Tuning a minibinder against a cupin domain

The starting design is a 70-residue minibinder with three helices, and it lays the second and third across the strands and loops of its target, a cupin type-2 domain-containing protein from Bacillota. Every structure and effect on binding described here is a computed estimate, presumably reasonable but never measured.

Target sequence: MAFIEPNPIQATNKADGNGTITIVKLLTPAELDGKCDMYAKVIIPPLCSIGVHEHHGNTETYHILSGTALYNDNGQEVTIGAGTTTFCPDGEKHGIANPSKTEDLVFMALIIKK

Starting binder sequence: SAAEAMAGMSPAQREEFKARERKENKEDVAFQAKIKYQSFLRAGYSEEQARERTARYRRALERFLESELQ

The two are predicted to dock like this:
């Protein structure tokens, strides 16, 4: 099959973050083929967040599509916007928050298995 | 955005809007800081580290929210 139906799911207080976010899964486990844990578009509404968390046995990349993010890189806060790519190696910690009261933060997320 | 909300307002209306927004921002920052502190603890930071990391986050959030009103 060439075309895959997006599968949106909701996550509330992900990694002890704030609020409910949408994770639009773009590949099923079949297409991920044991190589990746996730390929998704993530929508973080105003003032919502994913808490700081550590990766075990995998890595995670975010690529920002729109909005502004306060990105936590191993305890350091960095403000990033559209076009920025982040990479959290296996064993490191990161988190991401939407500081806007009015605009969504939208990014692509890729989790690669080690 | 705040800029879009303020479009068409008089100077007096803008200042009243900003005053309300600053009050809400203070409350939002306090709430978000509480959540962030717990997130740092869950991530394995000590209480001292979590307080310091939360303070950095609080300052970054405050700067962003104030910049939206300029």
């Amino acid at each position: 099959m060439a075309f895959i139906e997006p599968n949106p799911i909701q996550a509330t207080n992900k990694a002890d973050g704030n609020g409910t976010i949408t994770i639009v899964k773009l590949l099923t486990p079949a297409e991920l083929d044991g190589k990746c844990d996730m390929y998704a578009k993530v929508i973080i509404p105003p003032l919502c967040s994913i808490g700081v968390h550590e990766h075990h046995g995998n890595t995670e990349t975010y690529h920002i599509l729109s909005g502004t993010a306060l990105y936590n890189d191993n305890g350091q806060e960095v403000t990033i916007g559209a076009g920025t790519t982040t990479f959290c190696p296996d064993g490191e910690k990161h988190g991401i928050a939407n500081p806007s009261k009015t605009e969504d933060l939208v990014f692509m997320a890729l989790i690669i298995k080690k | 955005s705040a800029a879009e909300a303020m479009a068409g307002m008089s100077p007096a209306q803008r200042e009243e809007f900003k005053a309300r927004e600053r009050k809400e921002n203070k409350e939002d920052v306090a709430f978000q800081a509480k959540i962030k502190y717990q997130s740092f603890l869950r991530a394995g930071y000590s209480e001292e580290q979590a307080r310091e990391r939360t303070a950095r986050y609080r300052r970054a959030l405050e700067r962003f929210l104030e910049s939206e009103l300029q």

Target residues are always labelled as such, and all others belong to the binder. Early in helix 2, Glu21, Glu24, Asn25 and Asp28 gather around target Lys101. Farther along, Ile35 rests on the loop at target Gly17 and Asn18, Arg42 pairs with target Asp16, and Ser39, Phe40 and Ala43 meet target Val52. Helix 3 sets Tyr57, Ala60, Leu61 and Phe64 against a patch around target Leu70 and Pro99. Each variant is made from the working design, meaning the best so far, and compared with it.

The first variant combines Phe31Asp and Ser39Met in helix 2. Phe31 only grazes target Asn18, while Ser39 lies against target Asp16 and hydrogen-bonds to the backbone of target Val52. For predicted binding, is this an upgrade or a downgrade?

Result: A downgrade, and the starting design stays. The variant cannot be placed on the target reliably, so its contacts are unknown. Methionine cannot make serine's side-chain hydrogen bond and needs more room, but either substitution could be responsible.

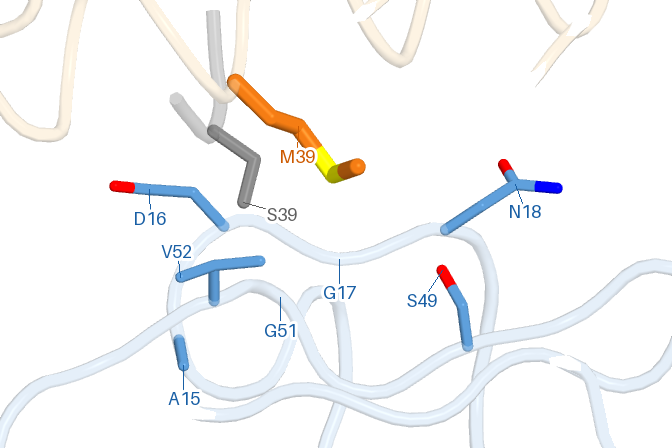
Ser39Met near target Asp16, Gly51 and Val52, with the old side chain in gray, the new one in orange and target residues in blue. Here and below, any dashes link polar atoms that lie close in one sampled model; only those that persist from model to model count as bonds in the text.

Ile35Leu swaps one isomer for another where helix 2 rests on target Gly17 and Asn18. Is it predicted to make the binder stickier?

Result: No, less sticky, so Ile35 stays. No trustworthy bound arrangement emerges. Since both residues are similarly hydrophobic, the position of the side chain's branch may matter for fitting this loop.

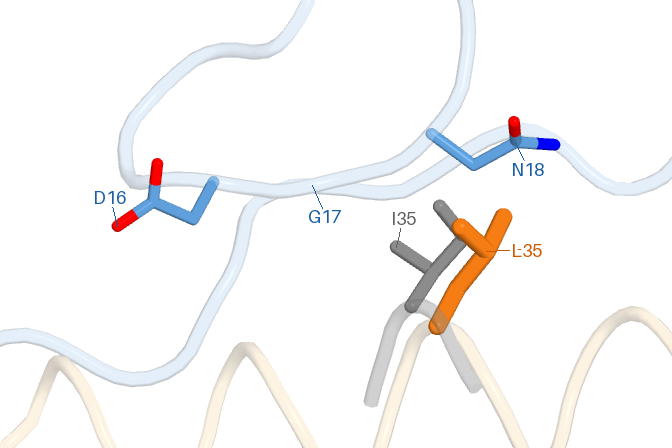
Ile35Leu beside target Asp16, Gly17 and Asn18.

Tyr57Phe removes the hydroxyl from a helix 3 ring that lies against target Leu70 and Glu77. What verdict describes the predicted consequence for binding?

Result: Improvement. It is large, and this variant becomes the working design. Phe57 keeps both contacts and adds target Ala97. Leu61 also reaches target Leu70, although Arg56 loses its hydrogen bond to the backbone of target Gly75. Burying a hydroxyl without a good partner is costly, so the plain ring probably settles more easily onto these strands.

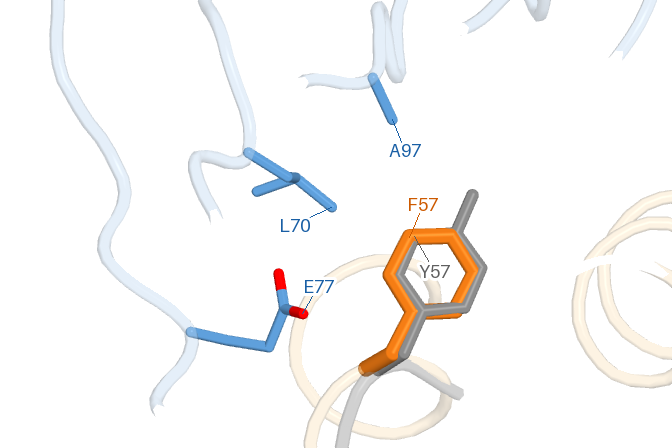
Tyr57Phe with target Leu70, Glu77 and Ala97.

Glu21Asp and Ser39Met in helix 2 come with Arg53His in helix 3. Glu21 forms a salt bridge with target Lys101, Ser39 bonds to the backbone of target Val52, and Arg53 leans on target Gly75. Is the combination expected to weaken the interaction?

Result: Yes, it weakens it greatly and is dropped. The binder's position is too uncertain to read contacts from. Ser39Met has now appeared in two losing variants, which casts suspicion on it without isolating it.

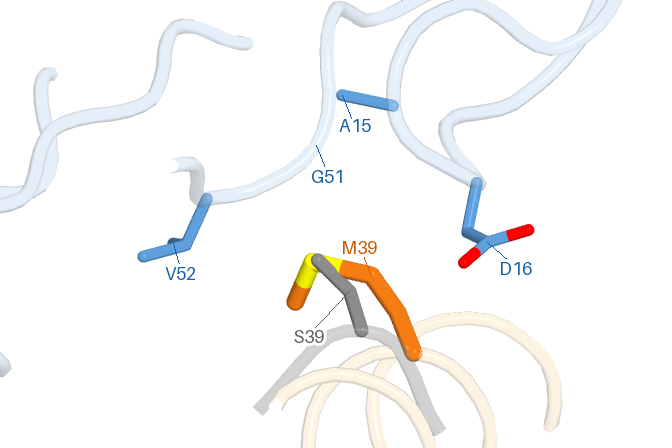
Ser39Met among target Ala15, Asp16, Gly51 and Val52.

Gly44Asp alters the loop between helices 2 and 3, where the glycine just brushes target Lys93. Is the variant a predicted upgrade or downgrade for binding?

Result: A downgrade, so Gly44 stays. Asp44 sits close to target Glu54, and Leu61 loses touch with target Leu70. Repulsion between the two acids is a likely cause, and the turn may also need glycine's backbone freedom.

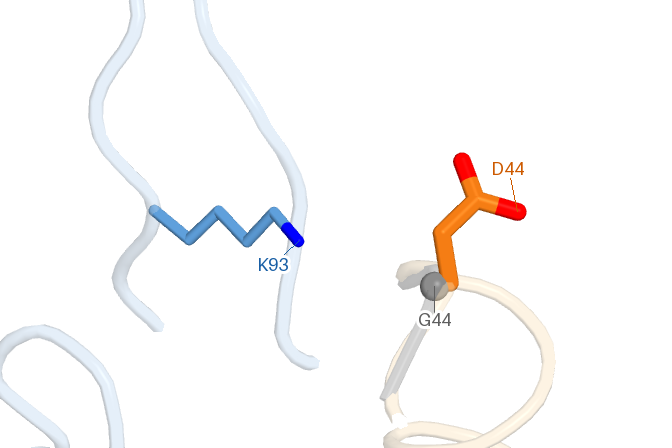
Gly44Asp and target Lys93.

Ala12Glu, Lys36Glu and Gln38Lys all change charges on helix 2. Ala12 and Gln38 have no lasting contact with the target, while Lys36 forms a salt bridge with target Glu77 in the working design. Do they make the modelled binder stickier?

Result: No, about equally sticky, and none is kept. Glu12 and Lys38 find no steady partner, Glu36 only skims target Ser49, and Glu24 packs less against target Lys101. The Lys36 salt bridge seems dispensable, as exposed ion pairs often are, unless the other substitutions offset its loss.

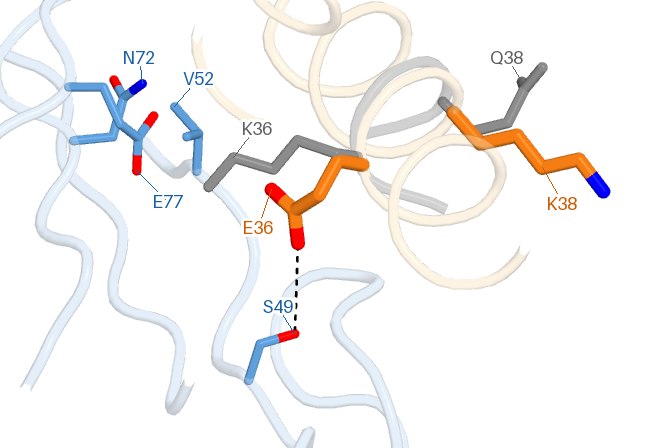
Lys36Glu and Gln38Lys with target Ser49, Val52, Asn72 and Glu77.

Gln32Asn shortens a helix 2 side chain that hydrogen-bonds to the backbone of target Leu47. With it comes Phe64Lys, replacing a helix 3 ring that covers target Thr68, Pro99 and Ser100. What is the computed effect on binding?

Result: Decline. It is steep, and the variant is discarded. The binder adopts a different pose, with Asn32 touching target Gly51 and bonding to the backbones of target Asp16 and Val52, and Lys64 pairing with target Asp16. These new polar contacts apparently do not make up for losing the original fit.

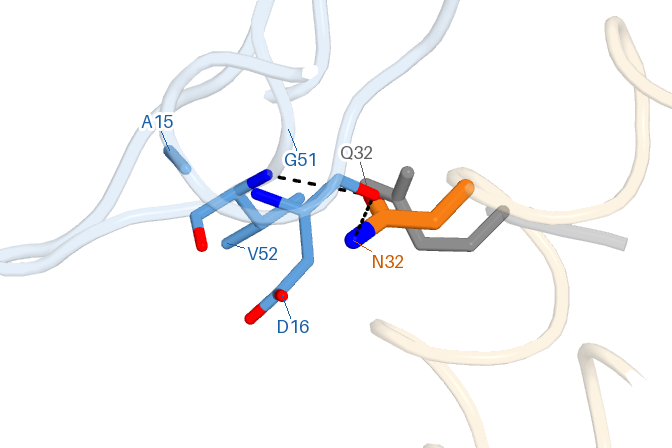
Gln32Asn near target Asp16, Gly51 and Val52, with the old binder laid onto the new pose.

Gln32Met is paired with Leu61Ser. Gln32 bonds to the backbone of target Leu47, and Leu61 in helix 3 nestles against target Leu70 and Pro99. Is the pair predicted to weaken the interaction?

Result: Yes, severely, and neither is kept. The binder again shifts, so that Met32 and Ser61 both touch target Leu47 and Ser61 hydrogen-bonds to target Asn18. Removing leucine from the hydrophobic face is a plausible cause, though the two effects cannot be separated.

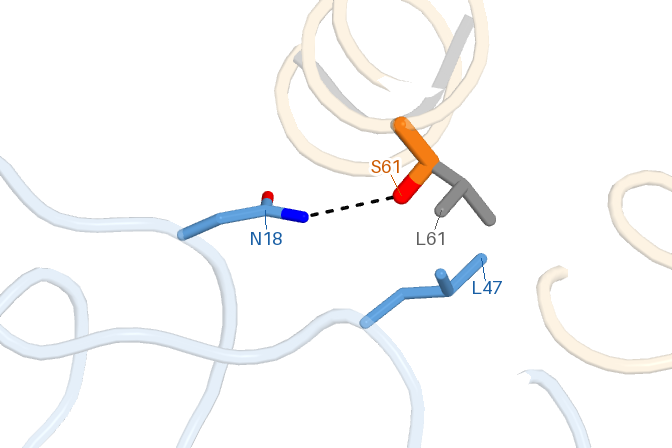
Leu61Ser near target Asn18 and Leu47, with the old binder laid onto the new pose.

Ser1Thr changes the first residue, which lightly touches target Thr102 and Glu103, while Gln32Leu replaces the amide bonded to the backbone of target Leu47. For modelled binding, is this an upgrade or a downgrade?

Result: An upgrade, and both substitutions enter the working design. Thr1 rests against target Glu103 and Leu32 against target Asn18 and Leu47, while Asp28 loses its salt bridge with target Lys101. Nonpolar packing beside the target's leucine may be worth more than the former hydrogen bond, but this variant alone cannot assign the credit.

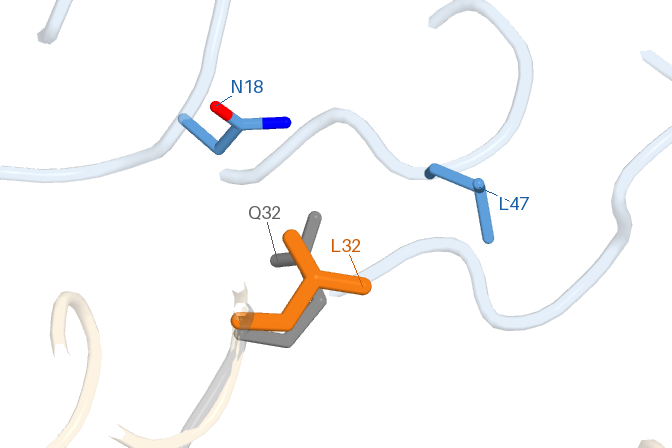
Gln32Leu beside target Asn18 and Leu47.

Arg42Tyr, Tyr45Glu and Arg53His span the turn from helix 2 into helix 3. Arg42 forms a salt bridge with target Asp16, Tyr45 lies on target Lys93 and bonds to the backbone of target Gly75, and Arg53 touches that same glycine. Is this variant expected to be stickier?

Result: No, less sticky, and it is set aside. Tyr42 meets target Asp16 without a charge pair, and Glu45 hardly reaches target Lys93. His53 still touches target Gly75, to which Arg56 regains its hydrogen bond. The losses at positions 42 and 45 offer the likeliest explanation.

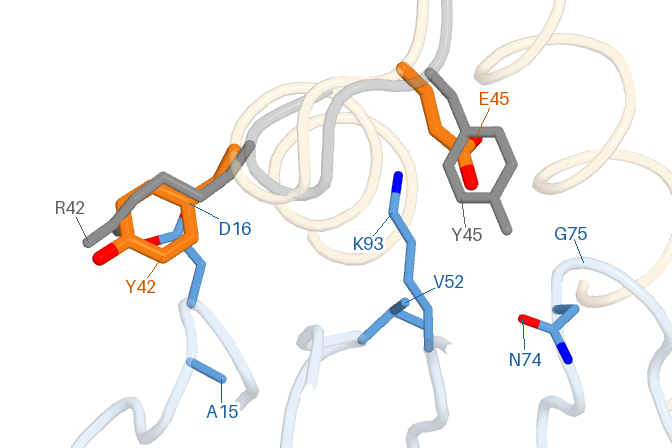
Tyr45Glu and Arg42Tyr with target Asp16, Gly75 and Lys93.

Phe64Arg, on its own, replaces the ring lying over target Thr68, Pro99 and Ser100. Which verdict describes the predicted consequence for binding?

Result: Decline. The drop is large, no dependable pose is found, and Phe64 stays. Aromatic rings stack well on proline, and a flexible, charged side chain is probably a poor stand-in. This suggests that Phe64Lys contributes to the earlier loss too.

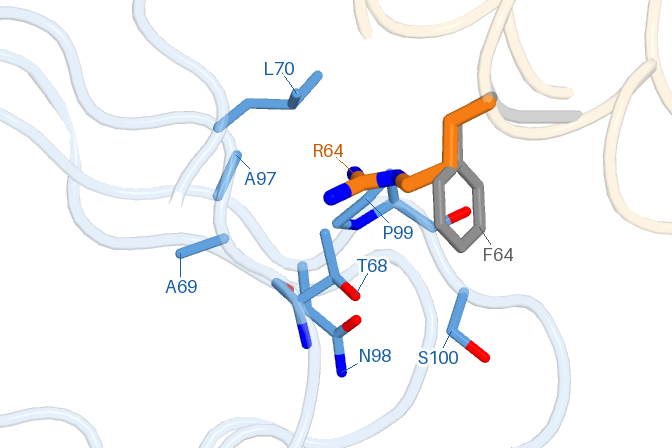
Phe64Arg near target Thr68, Pro99 and Ser100, with the variant laid onto the earlier design's pose.

Glu24Pro and Ala60Pro fall within helices 2 and 3, respectively. Glu24 pairs with target Lys101, and Ala60 sits against target Leu70. Do they weaken the computed interaction?

Result: Yes, greatly, and both are dropped. The prediction settles on no clear placement. Proline lacks the backbone hydrogen that a helix needs for its internal bonds, so either or both of the binding helices may be distorted.

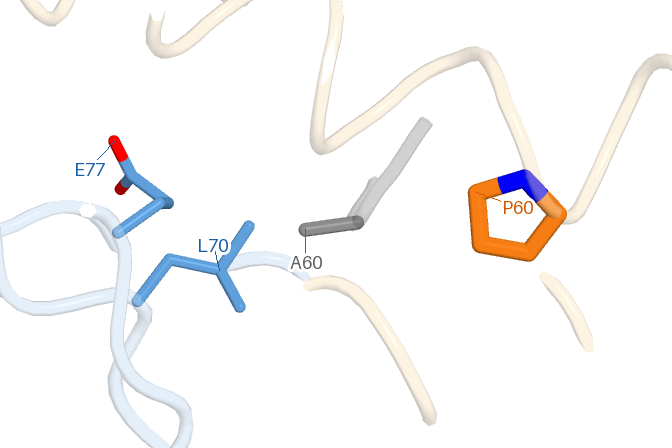
Ala60Pro near target Leu70 and Glu77, with the variant laid onto the earlier design's pose.

Glu24Gln, Phe57Tyr and Leu65Val come together. Glu24 forms a salt bridge with target Lys101, Leu65 in helix 3 presses on the same lysine, and Phe57 contacts target Leu70, Glu77 and Ala97. Does predicted binding get an upgrade or a downgrade?

Result: A downgrade, leaving the working design unchanged. Gln24 scarcely meets target Lys101, Val65 only brushes target Pro99, and Tyr57 loses target Ala97. This agrees with the earlier preference for phenylalanine, though the looser hold on the target's lysine may contribute.

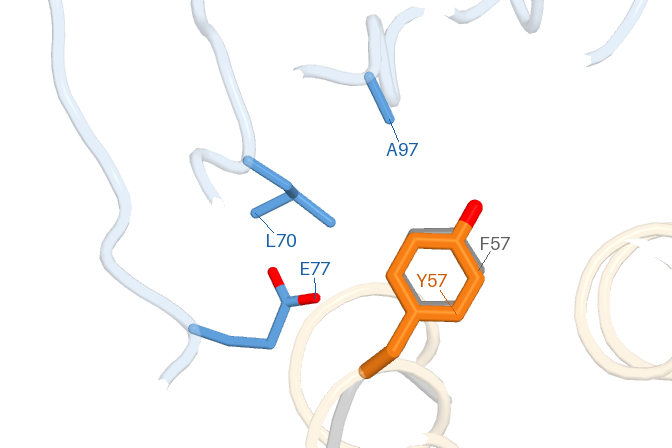
Phe57Tyr with target Leu70, Glu77 and Ala97.

Phe40Tyr and Arg42Glu in helix 2 accompany Leu61Tyr in helix 3. Phe40 lies against target Val52 and Asn72, Arg42 pairs with target Asp16, and Leu61 touches target Leu70 and Pro99. Is the binder predicted to become stickier?

Result: No, far less sticky, and none is kept. Both tyrosines retain the old contacts and add hydrogen bonds, Tyr40 to target Asn72 and Glu77, and Tyr61 to the backbone of target Pro99. However, Glu42 faces the like charge of target Asp16. Asp28 trades its contact with target Leu47 for a salt bridge with target Lys101, Tyr45 loses its backbone bond to target Gly75, and Ala60 leaves target Leu70. Repulsion and extra bulk plausibly outweigh the added bonds.

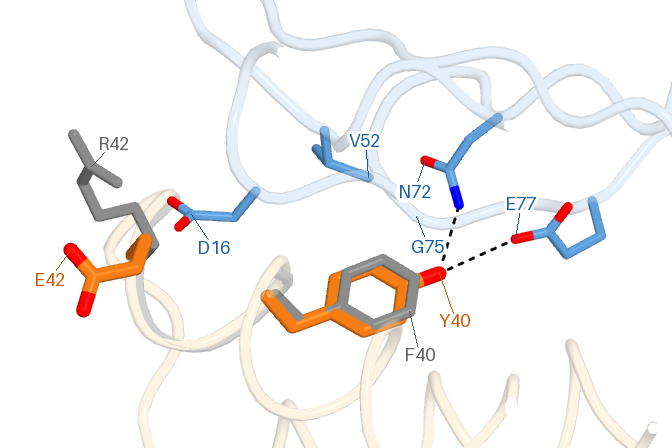
Phe40Tyr and Arg42Glu with target Asp16, Val52, Asn72 and Glu77.

Ser39Ile alone replaces the helix 2 serine that hydrogen-bonds to the backbone of target Val52. What happens to modelled binding?

Result: Decline. It is large, so Ser39 stays. Ile39 touches target Asp16, Gly51 and Val52, but the hydrogen bond is gone, Ile35 loses target Gly17, and Phe40 loses target Val52. The bigger side chain seems to prop the helix away from the surface, which would also fit both Ser39Met variants.

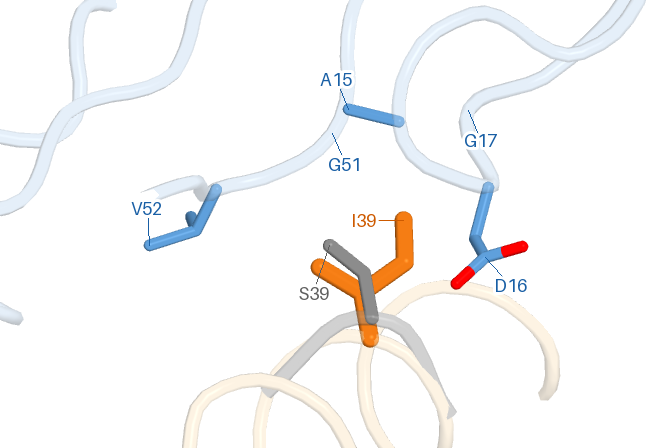
Ser39Ile among target Asp16, Gly17, Gly51 and Val52.

Thr1Ser restores the original first residue, where threonine rests on target Glu103. Is it expected to weaken the interaction?

Result: No, the interaction is essentially unaffected, and Thr1 remains in the working design. Ser1 makes only glancing contact with target Thr102 and Glu103. Because this variant still carries Leu32, it points to Gln32Leu as the source of the pair's earlier gain.

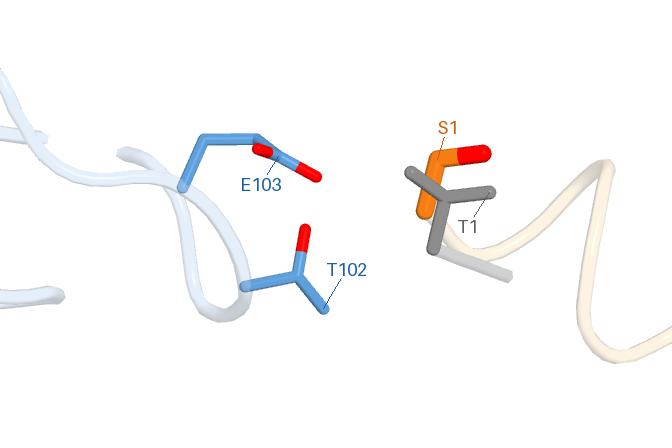
Thr1Ser beside target Thr102 and Glu103.

Ser39Val, Ala43Met and Phe64Ser involve both binding helices. Ser39 bonds to the backbone of target Val52, Ala43 touches that valine and bonds through its own backbone to target Lys93, and Phe64 covers target Thr68, Pro99 and Ser100. For computed binding, is this an upgrade or a downgrade?

Result: A large downgrade, and the variant is dropped. With no credible pose, contacts cannot explain it. Other variants show that positions 39 and 64 are each sensitive, so little can be concluded about Ala43Met itself.

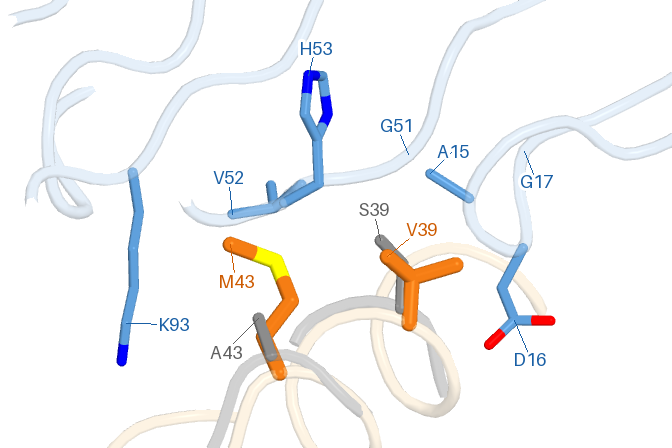
Ala43Met and Ser39Val near target Asp16, Val52 and Lys93, with the variant laid onto the earlier design's pose.

Phe64Tyr adds a hydroxyl to the ring over target Thr68, Pro99 and Ser100. Does the prediction make this binder stickier?

Result: No, about equally sticky, so Phe64 is retained. Tyr64 covers the same residues, and Arg56 picks up its hydrogen bond to the backbone of target Gly75. The ring appears to be what matters here, and a hydroxyl is tolerated in a way that it is not at position 57.

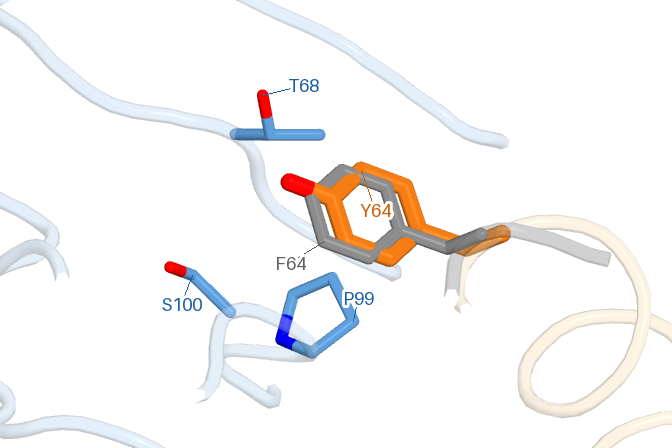
Phe64Tyr with target Thr68, Pro99 and Ser100.

Ala2Pro in helix 1 joins Arg53Asn and Arg59Lys in helix 3. Of the old residues, only Arg53 has a steady contact, with target Gly75. What verdict sums up the predicted effect on binding?

Result: Improvement. All three enter the working design. Pro2 and Lys59 have no lasting target partners, and Asn53 still touches target Gly75. Arg56 now bonds to that glycine's backbone and lies against target Gln76. A shorter neighbour may let Arg56 settle, but the same bond appears in variants that bring no gain, so the cause is uncertain and no single substitution earns the credit.

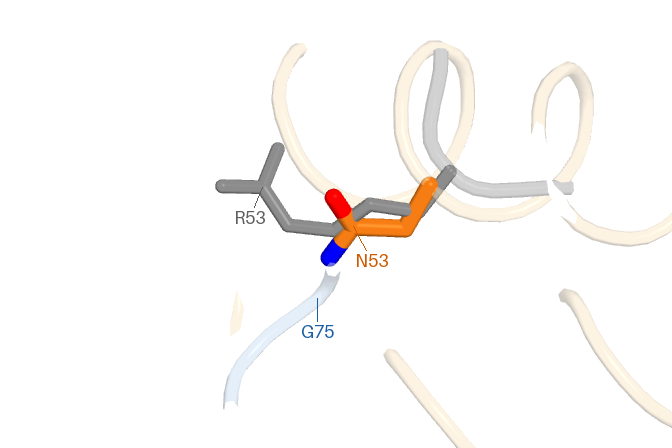
Arg53Asn beside target Gly75.

This last variant is the best overall and is predicted to bind far better than the start. It carries Ser1Thr, Ala2Pro, Gln32Leu, Arg53Asn, Tyr57Phe and Arg59Lys.

Final binder sequence: TPAEAMAGMSPAQREEFKARERKENKEDVAFLAKIKYQSFLRAGYSEEQARENTARFRKALERFLESELQ

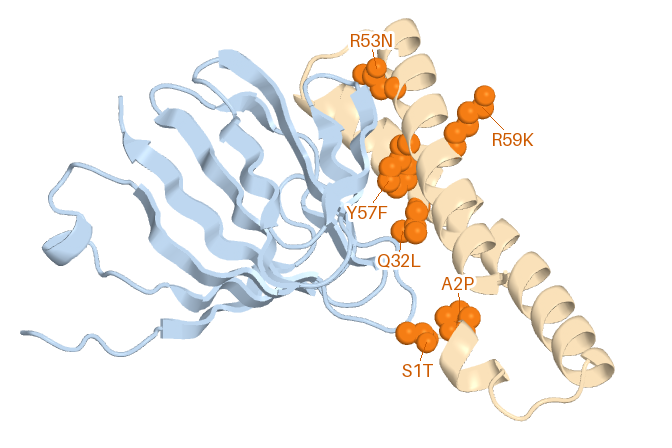
The whole final complex, with the target in pale blue, the binder in pale orange and side chains that differ from the start as orange spheres.

Against this target, the predictions favor a hydrophobic face on helix 3 over target Leu70 and Pro99: phenylalanine at 57, an aromatic ring at 64, and probably alanine at 60 and leucine at 61. On helix 2 they favor leucine at 32 beside target Leu47, isoleucine at 35, and a small, hydrogen-bonding serine at 39 against the backbone of target Val52, followed by glycine at 44 in the loop. Phe40, Tyr45, the Arg42 salt bridge with target Asp16 and the acids around target Lys101 also look worth keeping, though the evidence comes only from combined substitutions.

The predictions argue against bulk at 39, a hydroxyl on the ring at 57, a flexible positive side chain at 64, acids near target Asp16 or Glu54, and proline inside the binding helices. Extra hydrogen bonds seem to offer little when they come at the cost of close packing.